# Substitutions in a nanobody against a MarR-type protein

The target is an HTH marR-type domain-containing protein from Bacillaceae.

Target sequence: MNTFNNNILESFSEINRAIYKLEKLEADKHGITVVQLKTIYHINLNPNIGLSELAEKLRLTNSTVSGVVDRLVQNNFVERVIPHTDRRAISLLLSKKGEELLETIFSSDNTTITRLNGLLEIPEEEIQHLLRLHKLVLSKLKFQEEKI

Starting nanobody, numbered sequentially along the chain: EVQLQASGGGLVQAGGSLRLSCAASGRRFSRYGVAWFRQAPGKEREFVTAIAGYSSSTSYTDSVKGRFTISRDNAKNTVYLEMNSLKPEDTAVYYCATSRDPLPGFLRGPENMNYWGQGTQVTVSS

Structure prediction before any mutation:
Amino acid sequence: MNTFNNNILESFSEINRAIYKLEKLEADKHGITVVQLKTIYHINLNPNIGLSELAEKLRLTNSTVSGVVDRLVQNNFVERVIPHTDRRAISLLLSKKGEELLETIFSSDNTTITRLNGLLEIPEEEIQHLLRLHKLVLSKLKFQEEKI
Amino acid sequence: EVQLQASGGGLVQAGGSLRLSCAASGRRFSRYGVAWFRQAPGKEREFVTAIAGYSSSTSYTDSVKGRFTISRDNAKNTVYLEMNSLKPEDTAVYYCATSRDPLPGFLRGPENMNYWGQGTQVTVSS
């Protein structure tokens, strides 16, 4: 069986490794792990996000994400808040330090951001074709889930 | 909560110019990306241009490159869209929207916007 020699699957693996190398380069500059950086990013996108939704976005277990968040709170990048509407829920927000980290990362002259922005130099028609093909590939790989 | 007010639309002849404004209420406007979308009758809302938070890097859909310019004034919490060499095809309701995503690629998707302004009509006559 040669499914792992498939050029489509190998291309996705190479893209994933390239993305991870960029993320690792950026995380190392700031003395944090890639998962910590991605956690900070997703909390910024979704202020007041809970642990379960954050774990879903990071594709990690709740226990793993809880440990990552504990470390980020201990290092003052993230704050836990108890919402007035549900005292059993815990919401996550970036601290001032966490917000300043993102501002530093996403300011101009950042090599990682410059390479990511370079993807937008691809002609719009080619990007639309790529996204359509990604949809087709994903449709062949996904299980058909029943909600029962 | 952020409130957005788009203004500056109107009727203009082909080849003319308009300047749209998107004024925001709320704190920390400089960290928000702002995108302009447009919707012509019977069509889906489409991306026009965006300016990222933090870096202020810009992106444009291909059909408006060289004709439209997006800029921002963080002191006034306002984003501007200068539209030059207008064509009848540019006729649409123009909407501004904001996102917390610092990457300009995510500003192209309407599903990635956190807040939307009311639209302003731009009509370009031949």

Every structure and outcome here is a computational prediction rather than a laboratory measurement.

## 1. Binder positions 104 and 105

What is the verdict on Pro104 to Ile with Gly105 to Leu, both in CDR3?

Favourable: predicted binding improves, and this mutant becomes the running best. Ile104 gives up proline's packing on target Asn117 and Leu120, but Leu105 rests against Leu120, which glycine only grazed. Binder Phe106 also gains target Leu119 and Leu120, and binder Ser55 gains target Ser108. Better coverage of these greasy leucines may explain the gain, though neither substitution is tested alone.

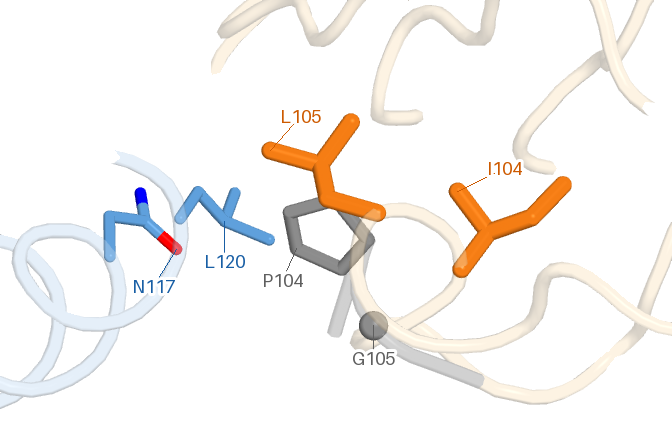
Pro104 to Ile and Gly105 to Leu near target Asn117 and Leu120, with old side chains gray, new ones orange and target residues blue. Each close-up shows one of several predicted models, with close polar atoms joined by dashes; the text goes by what most predictions agree on, which may be fewer bonds.

## 2. Binder position 55

Does Ser55 to Asn, in CDR2, make a weaker or stronger partner?

Apparently neither, in the prediction. Serine packs on target Ser108, whereas asparagine packs on Ser107 and hydrogen-bonds to the backbone of target Phe106. The exchange seems even, and the running best stays.

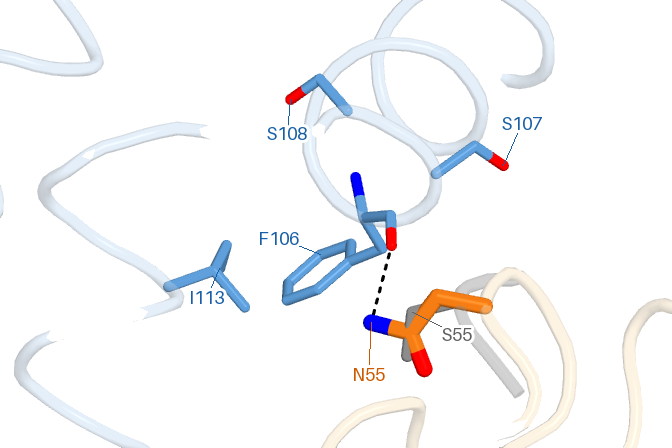
Ser55 to Asn beside target Phe106, Ser107 and Ser108.

## 3. Binder positions 28 and 101

With Arg28 to Val in CDR1 and Asp101 to Glu in CDR3, does the mutant bind less or more avidly than the running best?

Far less avidly, by prediction, so it is dropped. Val28 cannot form arginine's salt bridge with target Glu99. Glu101 keeps the hydrogen bond to target Tyr41 but loses the packing on Leu45, perhaps because the longer acid fits poorly. Either substitution could be responsible.

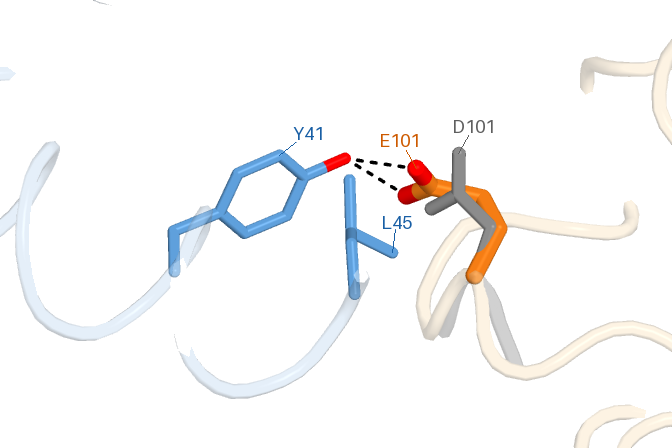
Asp101 to Glu beside target Tyr41 and Leu45.

## 4. Binder position 57

Will the target be bound less tightly after Ser57 to Lys in CDR2?

No, about equally tightly in the model, and the running best stands. Serine only brushes target Asn117; lysine reaches target Asp109 to form a salt bridge, while binder Ser55 loses target Ser108. The new charge pair may do little more than repay the cost of shedding water.

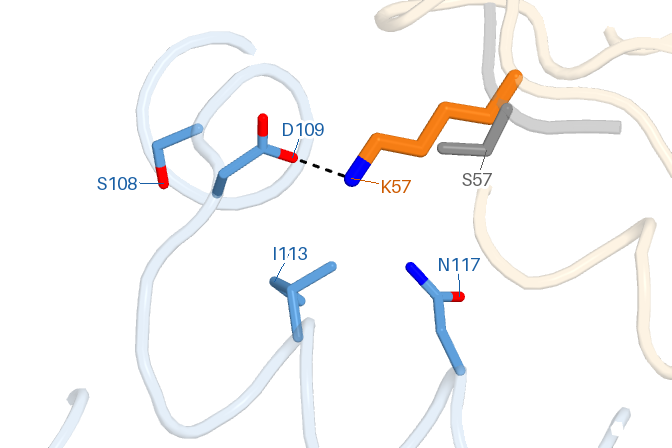
Ser57 to Lys near target Asp109 and Asn117.

## 5. Binder positions 55 and 109

How does Ser55 to Asn in CDR2 fare alongside Gly109 to Ile in CDR3?

Favourably: computed binding improves, and both substitutions join the running best. Asn55 trades target Ser108 for glancing contact with target Phe106 and Ile113, and neither residue at binder position 109 touches the target steadily. Binder Ile104 gains target Leu120, while binder Phe106 leaves Leu119 and Leu120. Since Asn55 alone is neutral, Ile109 or the combination probably matters, possibly by restricting the loop's shape.

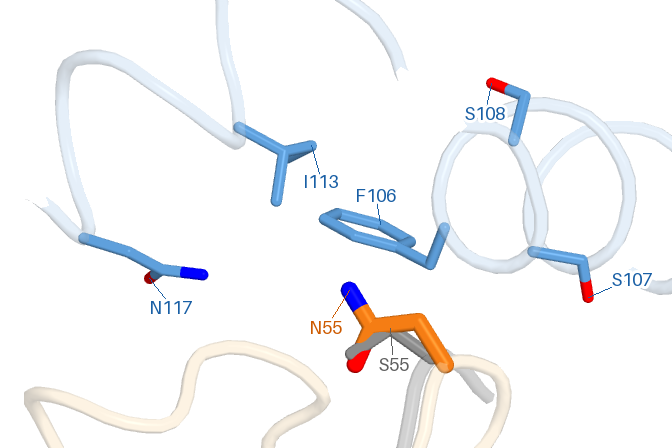
Ser55 to Asn near target Phe106, Ser108 and Ile113.

## 6. Binder positions 54 and 101

Is the mutant with Tyr54 to His in CDR2 and Asp101 to Phe in CDR3 a weaker or stronger partner?

Much weaker, the prediction suggests, and it is discarded. In the running best, Tyr54 lies against target Glu103 and Phe106, while Asp101 hydrogen-bonds to target Tyr41 and touches Leu45. Phenylalanine cannot make that bond and histidine offers a smaller ring, but the mutant's placement is too uncertain to show what happens.

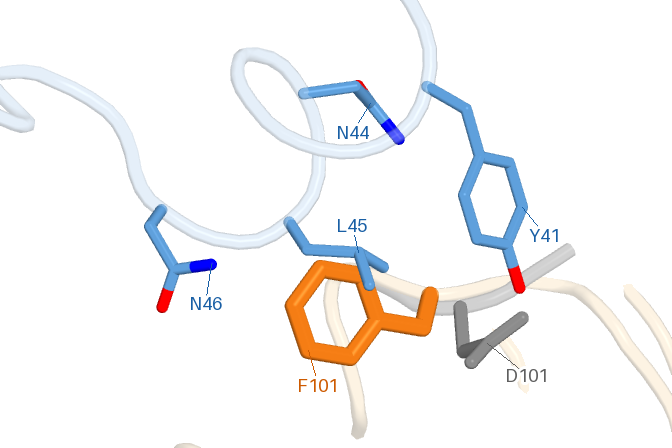
Asp101 to Phe, laid onto the earlier design's pose, near target Tyr41 and Leu45.

## 7. Binder position 32

Does Tyr32 to Glu, in CDR1, make binding less or more avid?

Predicted binding is about equally avid, so tyrosine stays. Neither side chain contacts the target consistently. Binder Arg28 and Arg31 lose their salt bridges with target Glu99, however, and binder Arg100 slips off target Leu45. Those contacts therefore seem individually dispensable.

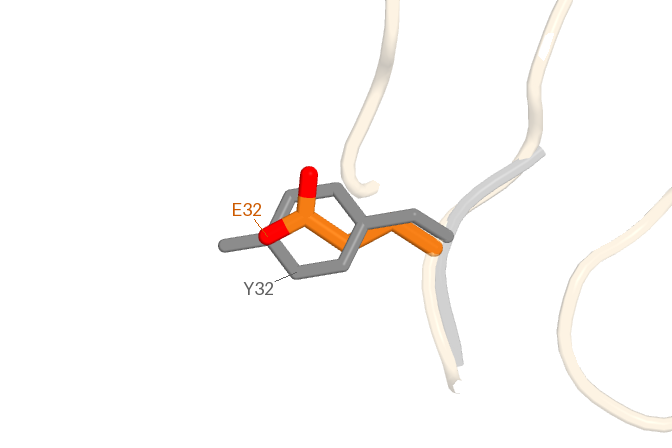
Tyr32 to Glu, with no target residue close enough to draw.

## 8. Binder positions 28 and 101

Will the target be held less tightly after Arg28 to Thr and Asp101 to Gly?

Yes, far less tightly in the model, and the mutant is set aside. Thr28 loses the bridge to target Glu99. Gly101 has no side chain to bond with target Tyr41 and scarcely reaches Leu45, and binder Leu103 also leaves Tyr41. New contacts with target Asn44 and Leu45 do not compensate. Because mutant 7 tolerates losing the Glu99 bridges, removing Asp101 is the likelier cause.

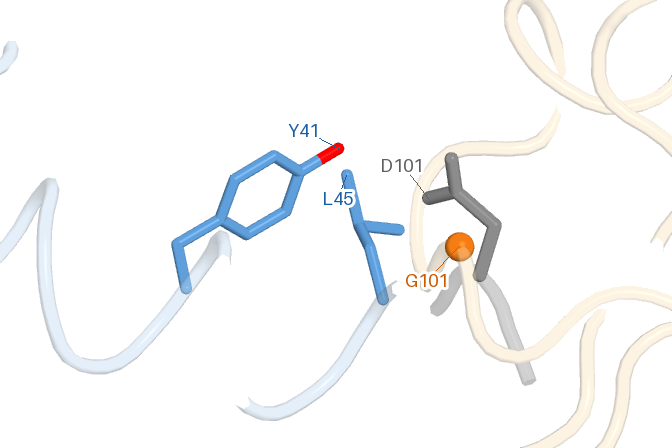
Asp101 to Gly beside target Tyr41 and Leu45.

## 9. Binder position 106

What is the verdict on Phe106 to Lys in the binder's CDR3?

Favourable: predicted binding improves, and Lys106 enters the running best. Both side chains merely skim target Tyr41. Binder Asp101 gains packing on Tyr41, while binder Leu103 loses target Leu116. These small shifts do not clearly explain the gain, though lysine may suit a position left largely facing water.

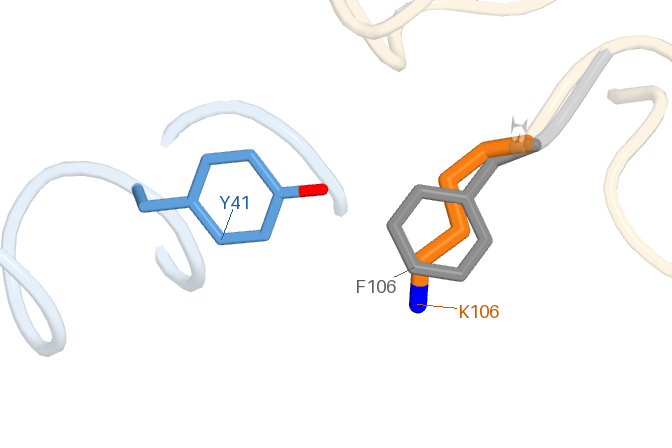
Binder Phe106 to Lys near target Tyr41.

## 10. Binder positions 54 and 55

Do Tyr54 to Asn and Asn55 to Tyr, a swap within CDR2, give a weaker or stronger partner?

Weaker, it appears from the prediction, so the swap is not kept. Asn54 abandons target Glu103 and Phe106. Tyr55 keeps the packing on target Ser107 but loses the hydrogen bond that Asn55 by now makes to the backbone of target Phe106. Moving the ring one place along evidently does not reproduce its contacts.

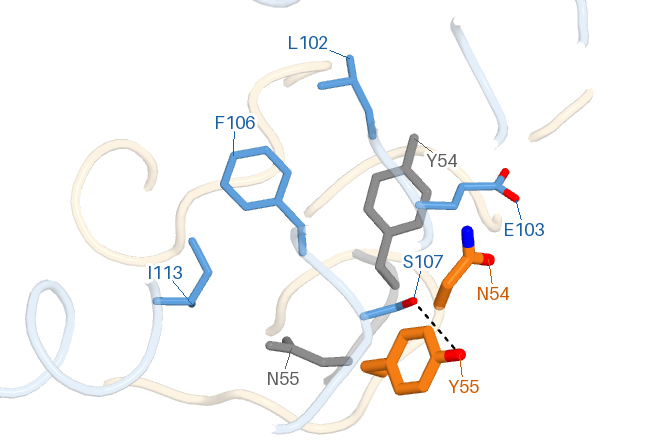
Tyr54 to Asn and Asn55 to Tyr near target Glu103, Phe106 and Ser107.

## 11. Binder positions 54 and 102

With Tyr54 to Thr in CDR2 and Pro102 to Val in CDR3, is the target bound less or more avidly?

Far less avidly, as computed, and the running best is unchanged. Thr54 only grazes target Glu103 and Phe106, where tyrosine packs. Val102 retains proline's contacts with target Tyr41 and Phe106. The visible loss is at position 54, but giving up proline's rigid backbone could also contribute.

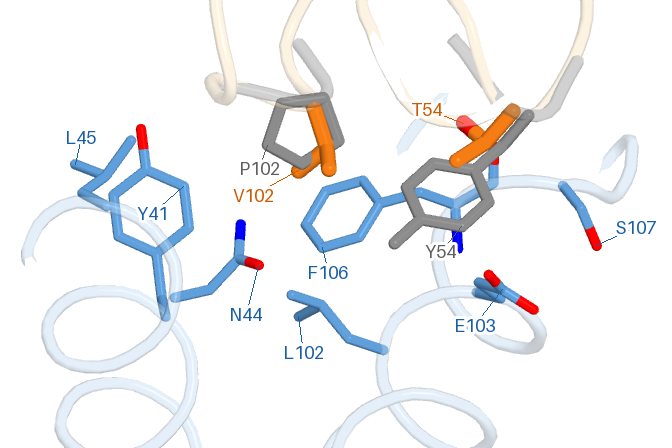
Pro102 to Val and Tyr54 to Thr near target Tyr41, Glu103 and Phe106.

## 12. Binder positions 54 and 103

Will binding be less tight after Tyr54 to Pro in CDR2 and Leu103 to Tyr in CDR3?

Yes, it is predicted to be less tight, so neither is retained. Pro54 keeps target Glu103 but misses Phe106. Tyr103 stays on target Phe106 while exchanging Tyr41 for Ile113, and binder Ile104 and Leu105 lose target Asn117 and Leu116, respectively. The larger ring may displace the loop, though the two effects cannot be separated.

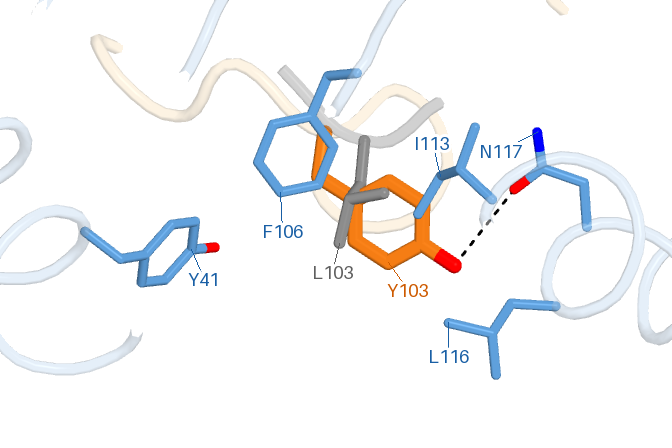
Leu103 to Tyr near target Tyr41, Phe106 and Ile113.

## 13. Binder positions 100 and 105

How do Arg100 to Ile and Leu105 to Gln, both in CDR3, fare?

Unfavourably, with weaker predicted binding, and the mutant is dropped. Ile100 keeps target Leu45 but loses Pro47 and the backbone hydrogen bond to Asn44. Gln105 keeps target Leu120 but loses Leu116. A shorter side chain at 100 and a polar one at 105 plausibly cover these nonpolar surfaces less well, despite a new hydrogen bond from binder Ser57 to target Asn117.

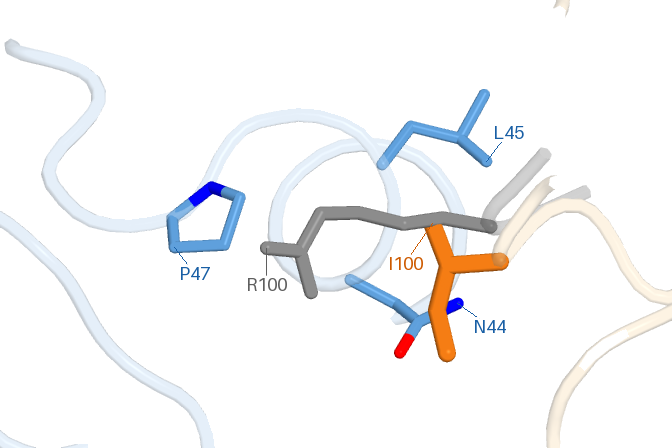
Arg100 to Ile near target Asn44, Leu45 and Pro47.

## 14. Binder position 102

Is the Pro102 to Ile mutant a weaker or stronger partner?

Weaker, according to the model, so proline stays. Proline touches both target Tyr41 and Phe106, while isoleucine touches only Phe106. This lone substitution suggests that hydrophobicity is not enough here: proline's compact ring or its hold on the CDR3 backbone probably matters.

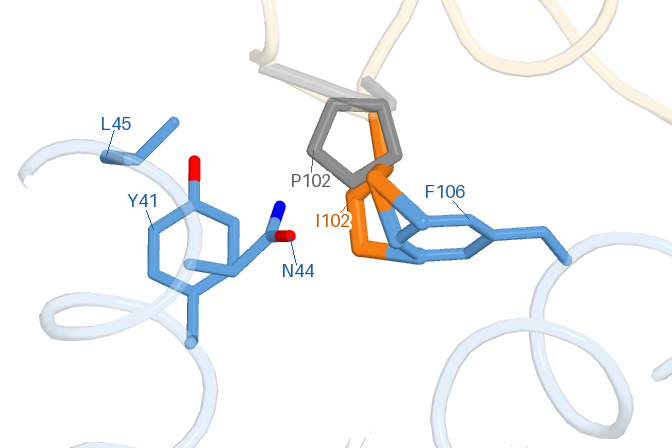
Pro102 to Ile beside target Tyr41 and Phe106.

## 15. Binder positions 103 and 108

Do Leu103 to Phe and Arg108 to Lys, in CDR3, make binding less or more avid?

Less avid, by prediction, and both are left behind. Phe103 adds target Ile113 and Leu116 to leucine's contacts with Tyr41 and Phe106. Lys108, though still positive, loses arginine's salt bridge with target Glu124 and its packing on Leu120. That loss may outweigh the extra contacts, although the ring could also be crowding its site.

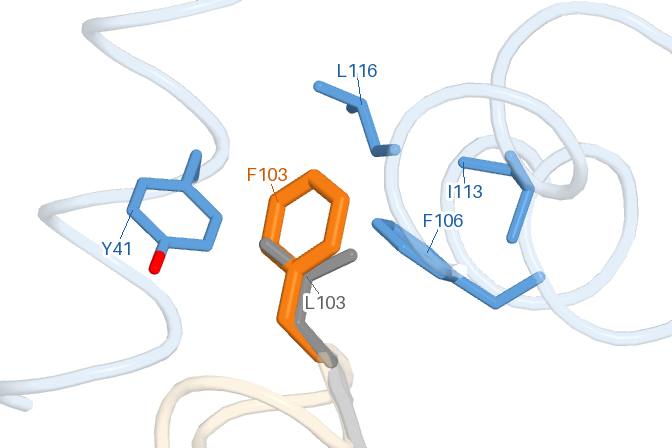
Leu103 to Phe among target Tyr41, Phe106, Ile113 and Leu116.

## 16. Binder positions 54 and 105

Will the target be bound less tightly after Tyr54 to Trp in CDR2 and Leu105 to Tyr in CDR3?

Yes, less tightly in the prediction, leaving the running best in place. Trp54 keeps target Glu103 and Phe106 and adds Leu102, while Tyr105 keeps target Leu116 and Leu120. Only binder Arg31's packing on target Glu99 disappears. The contacts leave the decline largely unexplained; one or both rings may be too bulky.

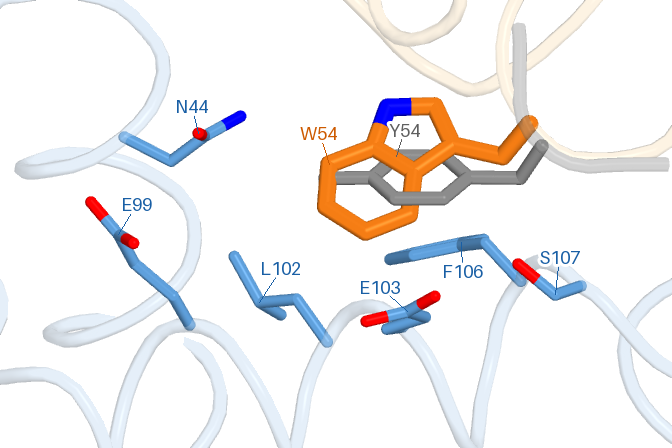
Tyr54 to Trp near target Leu102, Glu103 and Phe106.

## 17. Binder positions 102 and 108

What is the verdict on Pro102 to Thr with Arg108 to Lys, both in CDR3?

Strongly unfavourable, with much weaker computed binding, so the mutant is discarded. Thr102 keeps target Phe106 but loses Tyr41, and binder Asp101 and Leu103 stop packing on Tyr41 too. Lys108 again only brushes target Leu120 and Glu124. The loop seems to loosen at two sites at once.

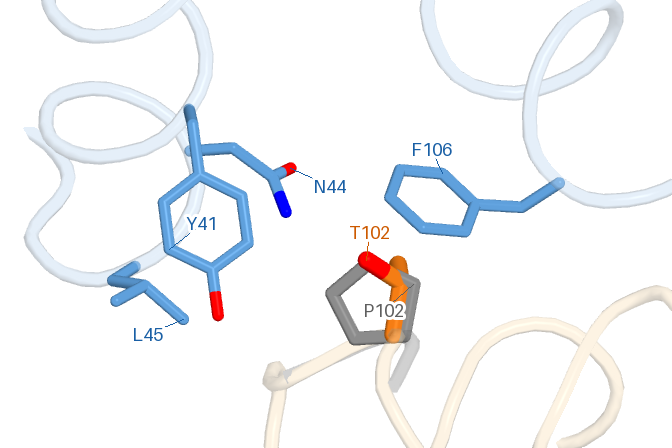
Pro102 to Thr beside target Tyr41 and Phe106.

## 18. Binder positions 106 and 108

Do Lys106 to Val and Arg108 to His, in CDR3, give a weaker or stronger partner?

Far weaker, the model suggests, and neither is adopted. Lys106 has only marginal contact with target Tyr41, whereas Arg108 engages target Leu120 and Glu124. Short, mostly uncharged histidine is an unlikely replacement for that salt bridge, but no reliable binding arrangement emerges, so the cause is uncertain.

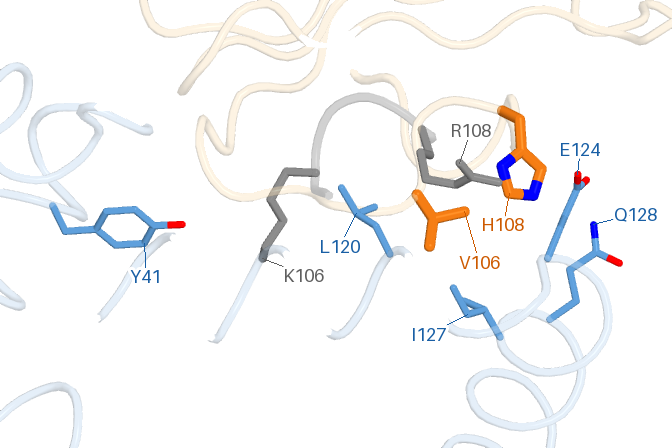
Arg108 to His and Lys106 to Val near target Tyr41, Leu120 and Glu124.

## The best design and what the target favors

Mutant 9 is best overall, carrying Ser55 to Asn, Pro104 to Ile, Gly105 to Leu, Phe106 to Lys and Gly109 to Ile. It is predicted to bind far better than the starting nanobody, with a confidently modelled interface.

Final sequence: EVQLQASGGGLVQAGGSLRLSCAASGRRFSRYGVAWFRQAPGKEREFVTAIAGYNSSTSYTDSVKGRFTISRDNAKNTVYLEMNSLKPEDTAVYYCATSRDPLILKLRIPENMNYWGQGTQVTVSS

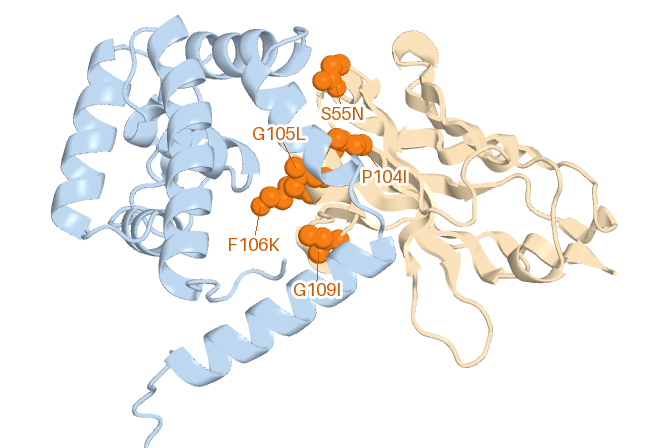
The final complex, with the target pale blue, the binder pale orange and side chains that differ from the start as orange spheres.

The predictions favor a close fit to Tyr41 and Phe106 on the target's helices. On the binder, that means a short hydrogen-bonding acid at 101, proline at 102, leucine at 103 and tyrosine at 54. They also favor aliphatic Ile104 and Leu105 over the patch formed by target Asn117, Leu116 and Leu120, with lysine rather than phenylalanine at binder position 106.

Long arginines suit both flanks: binder Arg100 reaches target Asn44, Leu45 and Pro47, and binder Arg108 spans target Leu120 and Glu124. Framework Thr61 and Asp62 also hydrogen-bond to Glu124, but are never varied. Salt bridges to target Glu99 and Asp109 appear to matter less.

The predictions argue against replacing binder Tyr54, Asp101, Pro102 or Arg108, even with similar residues, and against aromatic bulk at 103 or 105. Of these, only Pro102 is changed in isolation, so the other warnings are less certain.